The starting design is a 66-residue minibinder with three helices, and it has no reliably predicted position on its target, a ribonuclease (ribotoxin) from Aspergillus. All structures and effects on binding described here come from computation, and none has been measured.

Target sequence: MRVSIKSLFVAFLALSSVACHPIAKSPMQQNAEIIDISERDLDARARIRPVNCGGQRFDGSDINGARRQAWAVHEAKARNSYGYNKYPEWYENHEKLFVSTSDLYEYPLTSGGVYSGKGDAGVGHYRVVVNEHNKYMGAMYHPTGLDNRFKLCDVE

Starting binder sequence: QMTEKEVFDKVLKKLKENGVEQALAHIYAGYAAHKKMYTDEAAEKFIKERVEAYKKKQAAKKKKKQ

The predicted pose of the binder on its target:
Amino acid sequence: MRVSIKSLFVAFLALSSVACHPIAKSPMQQNAEIIDISERDLDARARIRPVNCGGQRFDGSDINGARRQAWAVHEAKARNSYGYNKYPEWYENHEKLFVSTSDLYEYPLTSGGVYSGKGDAGVGHYRVVVNEHNKYMGAMYHPTGLDNRFKLCDVE
Amino acid sequence: QMTEKEVFDKVLKKLKENGVEQALAHIYAGYAAHKKMYTDEAAEKFIKERVEAYKKKQAAKKKKKQ
Repeated sequence: MRVSIKSLFVAFLALSSVACHPIAKSPMQQNAEIIDISERDLDARARIRPVNCGGQRFDGSDINGARRQAWAVHEAKARNSYGYNKYPEWYENHEKLFVSTSDLYEYPLTSGGVYSGKGDAGVGHYRVVVNEHNKYMGAMYHPTGLDNRFKLCDVE
Repeated sequence: QMTEKEVFDKVLKKLKENGVEQALAHIYAGYAAHKKMYTDEAAEKFIKERVEAYKKKQAAKKKKKQ
């Protein structure tokens, strides 16, 4: 399946006189086809609304960082790399939190950083959910006292 | 009963032998180990179910591509 480029192709002007980079939060920081993966990542971050998971907030940068890392770990495992924890892990959707015809996978969601995929430190109780095409489906978490159950995070 | 590693290795190997791609097979092997499918019966049942689901999904993709 071919990843569809956003319908809007936008040429971002690179200012040769600027010594520092533009502000990273610009939704128009798409530069060139050479960085097609980076272009998709920027688009995903611009569209991802922050979530609140039982009082814990995650912004679009947190969510997209986890989504990207889940895919990077998936690719590393496809190359038979070792040392990774069980994530991304198949999520059966027993709680029926998502409507999807594709398989779903969960990956730890952290604030201000990205869970590397190794070890138990930083796994926490929060998860991004992606499908088999690396599409962000939402965020979920284990409420206090319900360690084996998930609840959807609230979209802001 | 198998160890966690033995379940992981068995499920991974069997799924790949049945045409499941490496990355997906690895994910299901991790799932089986996490869910403690440590008997041959539990692991083989899981393998069979995942192979069947995978083949059905692949067949459905081919129909839609026509």

Each candidate carries replacements in the binder and is compared with the parent, the best design up to that point.

What does K16I/I27P do to the starting design? Predicted binding stays about the same. The replacements remove a charge from the first helix and put a proline in the second, but the binder's position is uncertain both before and after, so there are no contacts to interpret. The starting design remains the parent.

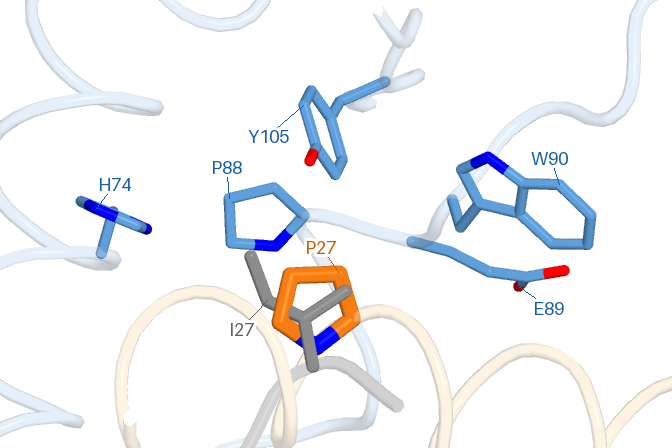
Binder replacement I27P with target H74, P88, E89, W90 and Y105, showing the old side chain in gray, the new one in orange and the target's residues in blue. The close-ups each come from a single predicted structure, whose polar contacts are dashed; only those that persist from model to model count as bonds in the text.

How does A23G/Y31Q fare? It is disfavored by the calculation. The second helix gains a flexible glycine and loses an aromatic ring, which may cost helix stability and packing surface. With neither design placed reliably, that is only conjecture.

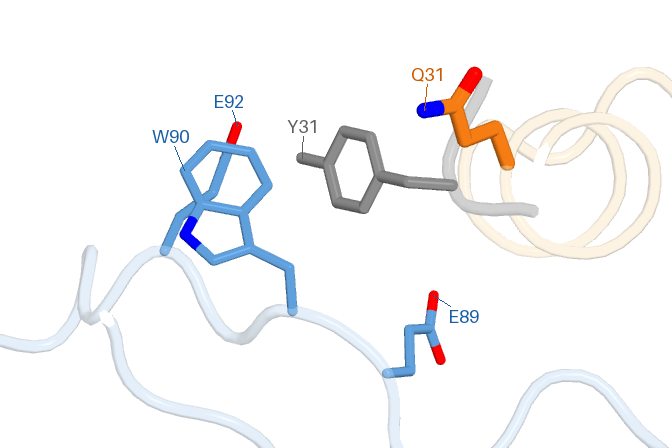
Binder replacement Y31Q with target E89, W90 and E92.

What about Y31W/F46L? This candidate is a poorer predicted binder. It enlarges a ring in the second helix and swaps one in the third for an aliphatic side chain. The binder still does not settle on the target, so contacts cannot explain the decline.

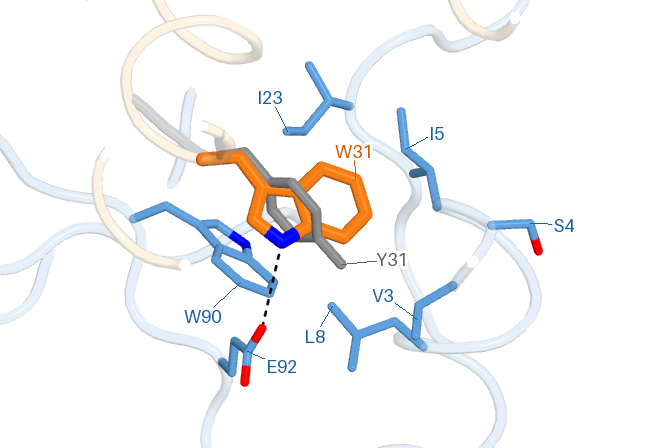
Binder replacement Y31W, with the old binder laid onto the new pose, among target residues including I5, L8, W90 and E92.

What happens with Q22Y/R50Q? The modelled interaction gets weaker. The second helix trades an amide for a bulky ring and the third loses a positive charge, but again no dependable interface appears that could show why.

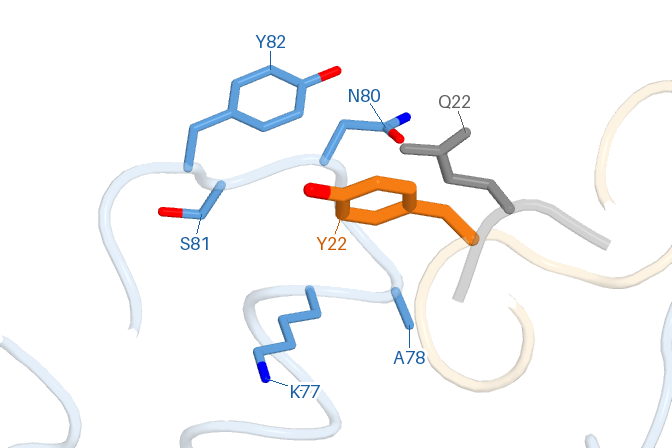
Binder replacement Q22Y with target K77, A78, N80, S81 and Y82.

And L24K/H34D? The pair is predicted to improve binding greatly, and this candidate becomes the parent. The binder now has a defined position, with both new charges on its second helix finding partners. Binder K24 forms a salt bridge with target E132. Binder D34 forms one with target K86 and lies against both K86 and E89, although E89 shares its negative charge. Matching opposite charges plausibly fixes the helix in place, but the two replacements arrive together and neither can take the credit alone.

The rest of the interface can now be read. Binder I27 sits against target H74, W90 and Y105, while binder Y28, Y31, F46 and R50 also gather around target W90. Binder Q22, A23 and H26 meet the target helix that carries H74, K77 and A78.

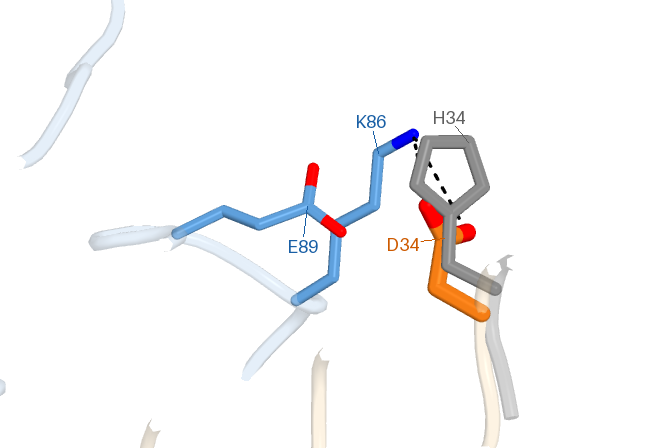
Binder replacement H34D with target K86 and E89.

How does I27P/K65Q compare with this new parent? It is predicted to impair binding. Binder P27 keeps target W90 and Y105, exchanges H74 for E89, and makes a hydrogen bond between its backbone and that of W90. Position 65 has no lasting contact in either form. Elsewhere, binder E4 gains a salt bridge with target K86, Q22 bonds to the backbone of target K77, and H26 switches from that backbone to the K77 side chain. Binder A23 leaves target H74, and E21 is no longer near the like-charged target E132. These mixed changes do not explain the loss.

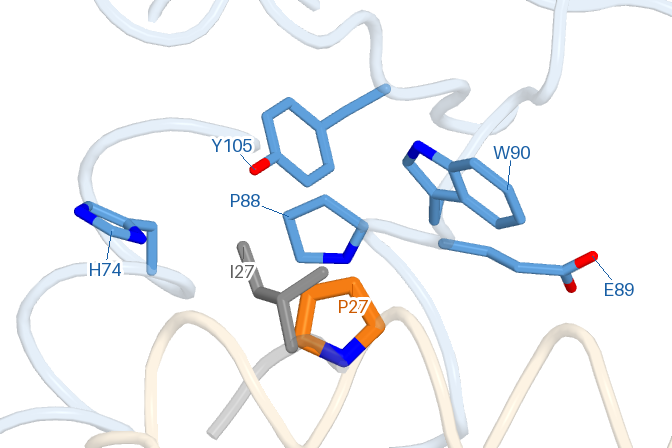
Binder replacement I27P with target H74, P88, E89, W90 and Y105.

What comes of E17D/I27P? The modelled interaction gets much weaker, and the binder's placement becomes uncertain. Binder E17 has no regular partner on the target, whereas I27 touches target H74, W90 and Y105. Aspartate suits a helix less well than glutamate, so it may unsettle the first helix while proline strains the second.

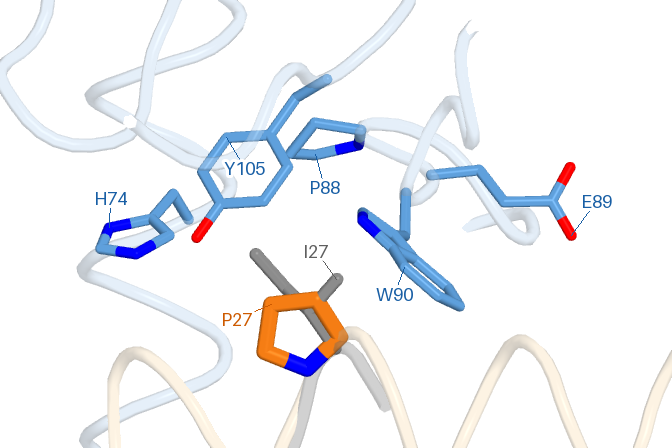
Binder replacement I27P, with the variant laid onto the earlier design's pose, beside target H74, P88, E89, W90 and Y105.

Where does E21D/I27P stand? The calculation disfavors it. Binder E21, in a loop, lies near the like-charged target E132, and the shorter D21 does not. That separation also occurs in I27P/K65Q, however, so it need not come from the aspartate. Binder P27 again bonds to the backbone of target W90, and E4 and Q22 gain the same links as in that candidate. Against this, the binder loses the contacts of A23 with target H74, H26 with the target K77 backbone, and Y31 with target E89. Relieving a likely repulsion is evidently not enough here.

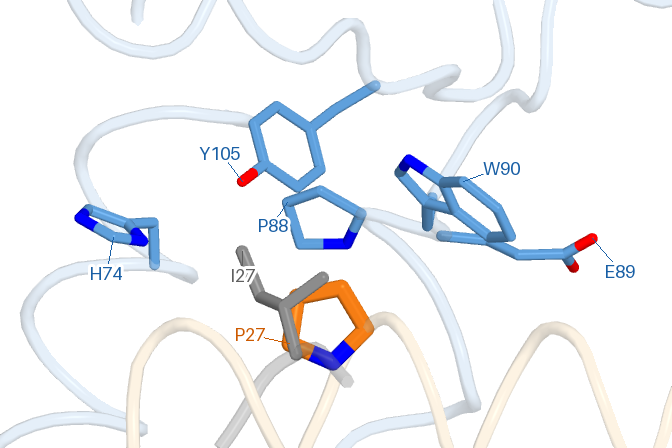
Binder replacement I27P with target H74, P88, E89, W90 and Y105.

What is the result of I27P/Y38I? This is a far poorer predicted binder. Binder P27 makes its now familiar contacts with target E89, W90 and Y105, Q22 takes over the target K77 backbone from H26, and A23 leaves target H74. Loop position 38 stays clear of the target as either residue. The contacts do not account for so large a drop, though the tyrosine may help support the binder's own fold.

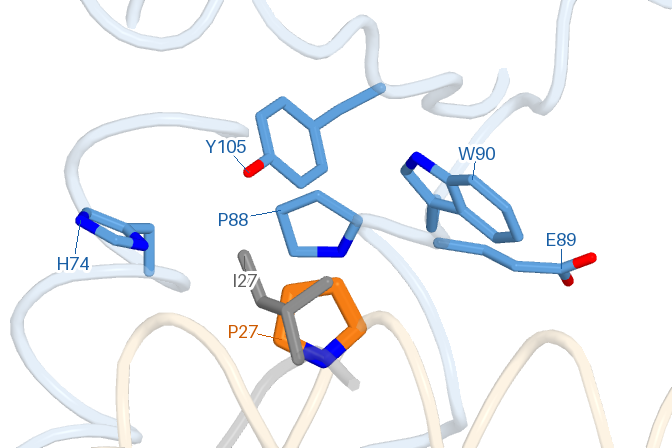
Binder replacement I27P with target H74, P88, E89, W90 and Y105.

How does the calculation treat H26Y/I27R? It strongly disfavors the pair, and the binder loses its defined position. In the parent, binder H26 rests against target K77 and hydrogen-bonds to its backbone, while I27 lies among the rings of target H74, W90 and Y105. Tyrosine may be too long to reproduce the histidine's bond, and arginine probably fits poorly in space used by a compact nonpolar group.

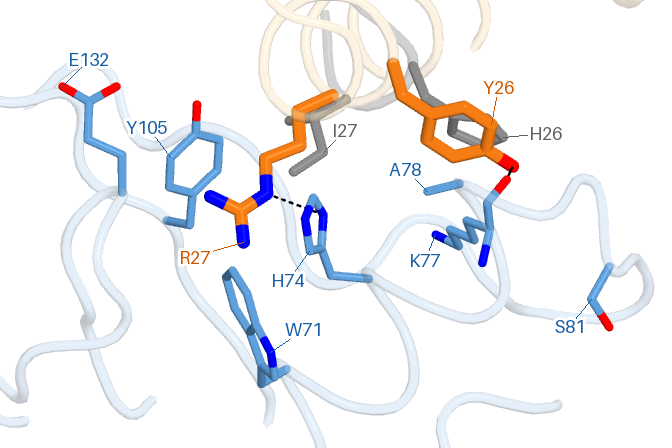
Binder replacements H26Y and I27R with target residues including H74, K77, A78 and Y105.

What does Q22I/F46Y bring? Predicted binding falls sharply, with no reliable placement left. Binder Q22 touches target A78 and hydrogen-bonds to target N80, a bond that an isoleucine side chain cannot make. Binder F46 meets target W90, where an added hydroxyl could crowd the fit or lack a partner. Either replacement might be responsible.

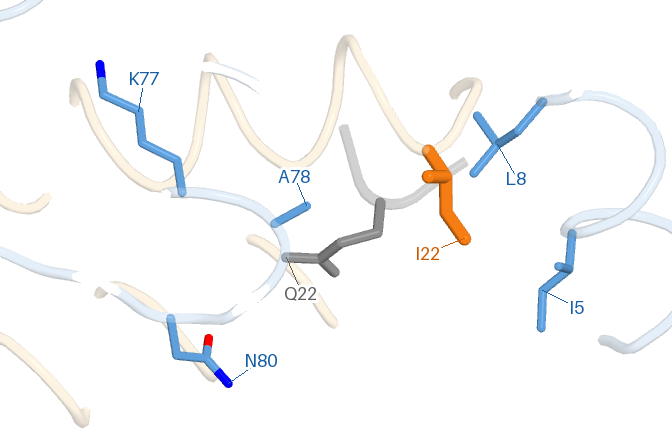
Binder replacement Q22I with target I5, L8, K77, A78 and N80.

And if the replacements are Y28N/K57S? They are predicted to impair binding severely, and the complex becomes uncertain. Binder Y28 lies against target W90 and hydrogen-bonds to target D103, while binder K57 forms salt bridges with target D103 and E132. Both new side chains are short and neutral, so the likely cost is a loss of ring packing together with the reach and charge that suit this acidic patch.

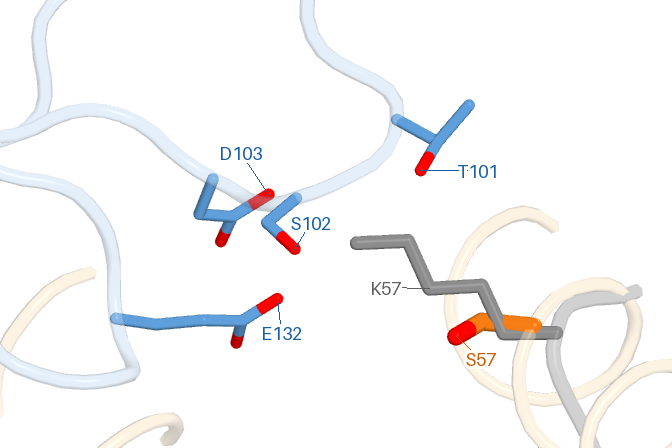
Binder replacement K57S, with the variant laid onto the earlier design's pose, beside target T101, S102, D103 and E132.

What is the effect of Y28F/Y31F? The modelled interaction gets weaker, though the binder stays in place. Binder F28 still touches target W90, and F31 still touches target E89, W90 and E92. Without the hydroxyls, the hydrogen bonds from position 28 to target D103 and from position 31 to target E92 disappear. Nearby contacts shift too: binder A23 gains target A78, I27 trades target H74 for E89, and H26 loses its bond to the target K77 backbone. The result suggests that the rings preserve the fit and that at least one hydroxyl adds to it.

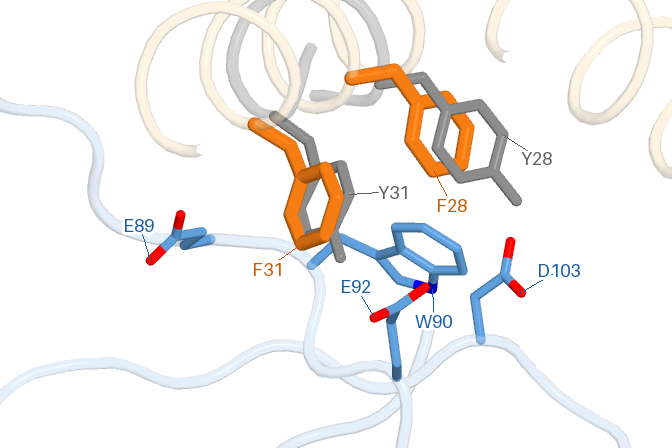
Binder replacements Y28F and Y31F with target E89, W90, E92 and D103.

How does A23K/R50N turn out? It is heavily disfavored by the calculation, which no longer places the binder with confidence. The small binder A23 sits against target H74, where lysine may not have room. Binder R50 lies against target W90, and asparagine probably cannot match the reach of arginine or its affinity for an aromatic face.

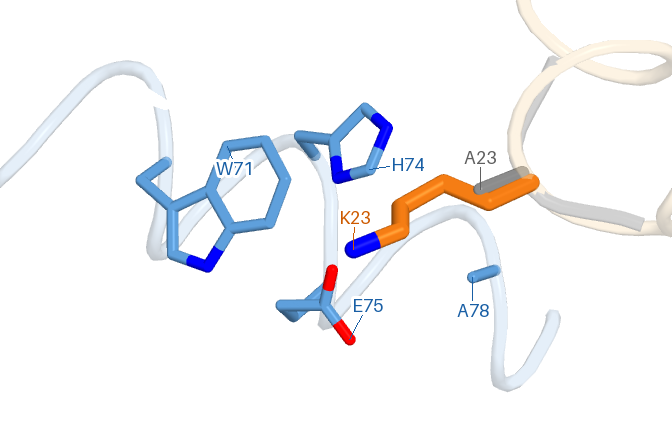
Binder replacement A23K, with the variant laid onto the earlier design's pose, beside target W71, H74, E75 and A78.

What follows from I27L/Y28R? The candidate is a much poorer predicted binder, with an unresolved position on the target. Leucine keeps binder position 27 nonpolar but changes the shape presented to target H74, W90 and Y105. Arginine at binder position 28 could in principle pair with target D103, but it removes the ring that meets target W90. The pairing leaves open whether leucine alone would be tolerated.

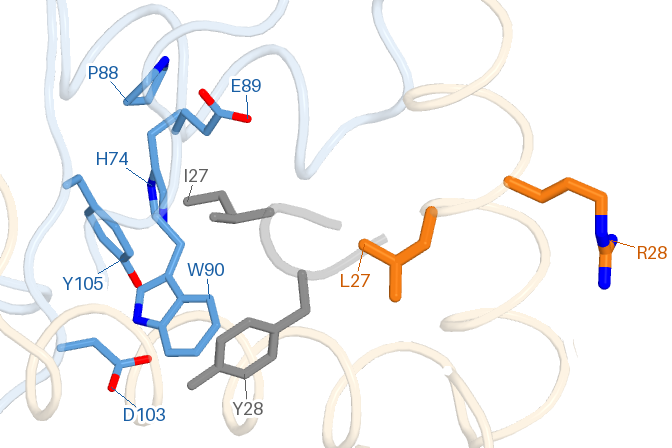
Binder replacements I27L and Y28R, with the variant laid onto the earlier design's pose, beside target residues including H74, W90, D103 and Y105.

How about Q22W/I27K? The modelled interaction weakens drastically, and no dependable arrangement remains. Tryptophan puts a large ring where binder Q22 fits against target A78 and bonds to N80. Lysine at binder position 27, like arginine before it, brings a long charged chain to the target's cluster of rings. Both are plausible misfits.

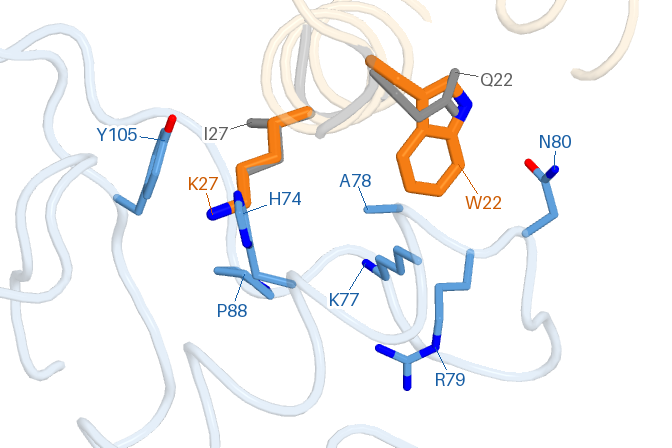
Binder replacements Q22W and I27K, with the variant laid onto the earlier design's pose, beside target residues including H74, A78, N80 and Y105.

What does the calculation make of K24V/F46L? It predicts a large loss of binding, and the binder's position is again in doubt. Valine cannot form the salt bridge between binder K24 and target E132, and leucine takes away the ring that binder F46 sets against target W90. This agrees with a role for the lysine in anchoring the helix, although F46L, also present in an earlier disfavored candidate, could share the blame.

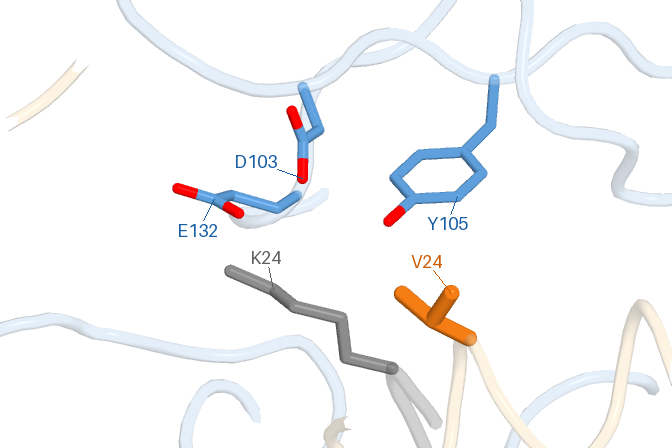
Binder replacement K24V with target D103, Y105 and E132.

Where does Y31D/R50I lead? The pair is strongly disfavored by the calculation, and the defined interface is lost. Binder Y31 spans target E89, W90 and E92 and hydrogen-bonds to E92. Aspartate removes that broad surface and would put a negative charge near the target's glutamates. Isoleucine at binder position 50 also gives up the arginine's contact with target W90, so both replacements may disturb the same region.

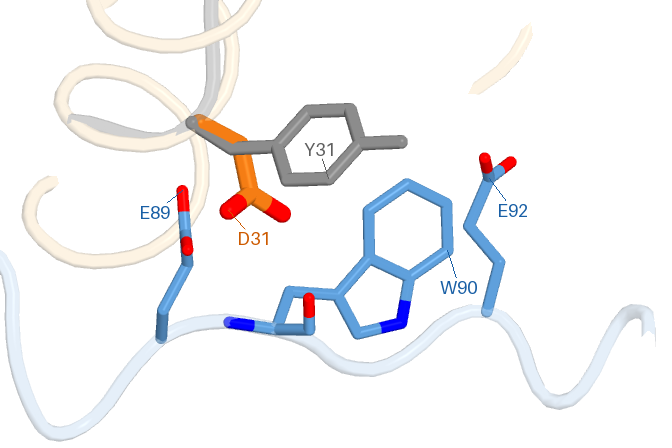
Binder replacement Y31D, with the variant laid onto the earlier design's pose, beside target E89, W90 and E92.

What happens with F8H/I27P? This candidate is a better predicted binder and becomes the parent. Binder P27 lies against target E89, W90 and Y105 and bonds to the W90 backbone, presumably through its carbonyl, since proline has no backbone NH. Binder E4 gains a salt bridge with target K86, Q22 bonds to the target K77 backbone, and H26 moves its backbone-directed bond from target K77 to H74. Binder A23 leaves target H74, and E21 is no longer close to target E132.

Most of these changes also occur in disfavored proline candidates, so they do not explain the gain by themselves. The bond from H26 to the target H74 backbone is new and may contribute. Binder position 8 has no lasting target contact as either residue, so any effect of the histidine is probably indirect, perhaps through the way the helices fit together.

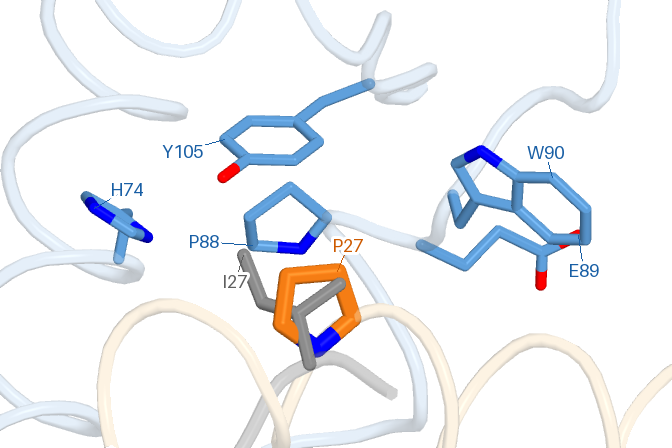
Binder replacement I27P with target H74, P88, E89, W90 and Y105.

The best design overall therefore carries F8H/L24K/I27P/H34D. It is a far better predicted binder than the starting design, and its interface is modelled with confidence.

Final binder sequence: QMTEKEVHDKVLKKLKENGVEQAKAHPYAGYAADKKMYTDEAAEKFIKERVEAYKKKQAAKKKKKQ

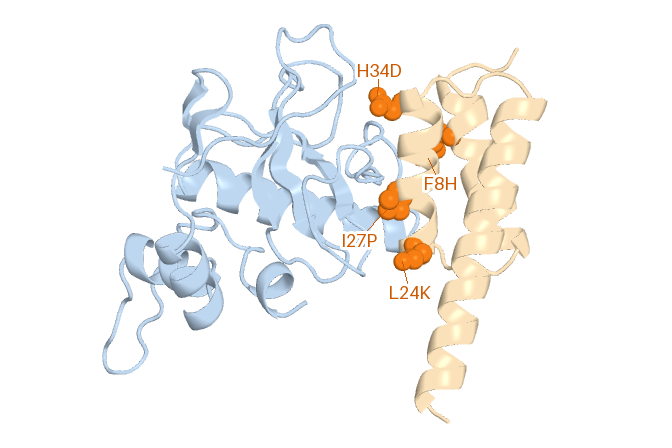
The whole final complex, with the target in pale blue, the binder in pale orange and the side chains that differ from the start as orange spheres.

What does this target want from a binder? The predictions favor a close fit around target W90, supplied by binder positions 27, 28 and 31 on the second helix and by F46 and R50 on the third. Tyrosines suit positions 28 and 31, offering rings for W90 and hydroxyls for target D103 and E92. Position 27 appears to need a compact nonpolar residue, either isoleucine or proline, with proline favored only alongside F8H.

Around this center, the predictions favor complementary charges and polar groups. In the final design, binder K24 pairs with target D103 and E132, while K57 pairs with E132 and bonds to the target T101 backbone. Acidic residues face target K86, with binder E4 making the salt bridge and D34 lying alongside, still near the like-charged target E89. Binder Q22 and H26 supply hydrogen bonds to the target stretch from H74 to N80.

The calculations argue against long charged side chains at binder position 27, bulky or nonpolar substitutes for Q22, an acid at position 31, removing the lysines at 24 and 57, and stripping the rings or the arginine from around target W90. Replacements away from the interface also call for care, since the same proline fares very differently with different partners. Because every candidate changes two residues, these preferences are inferences from pairs.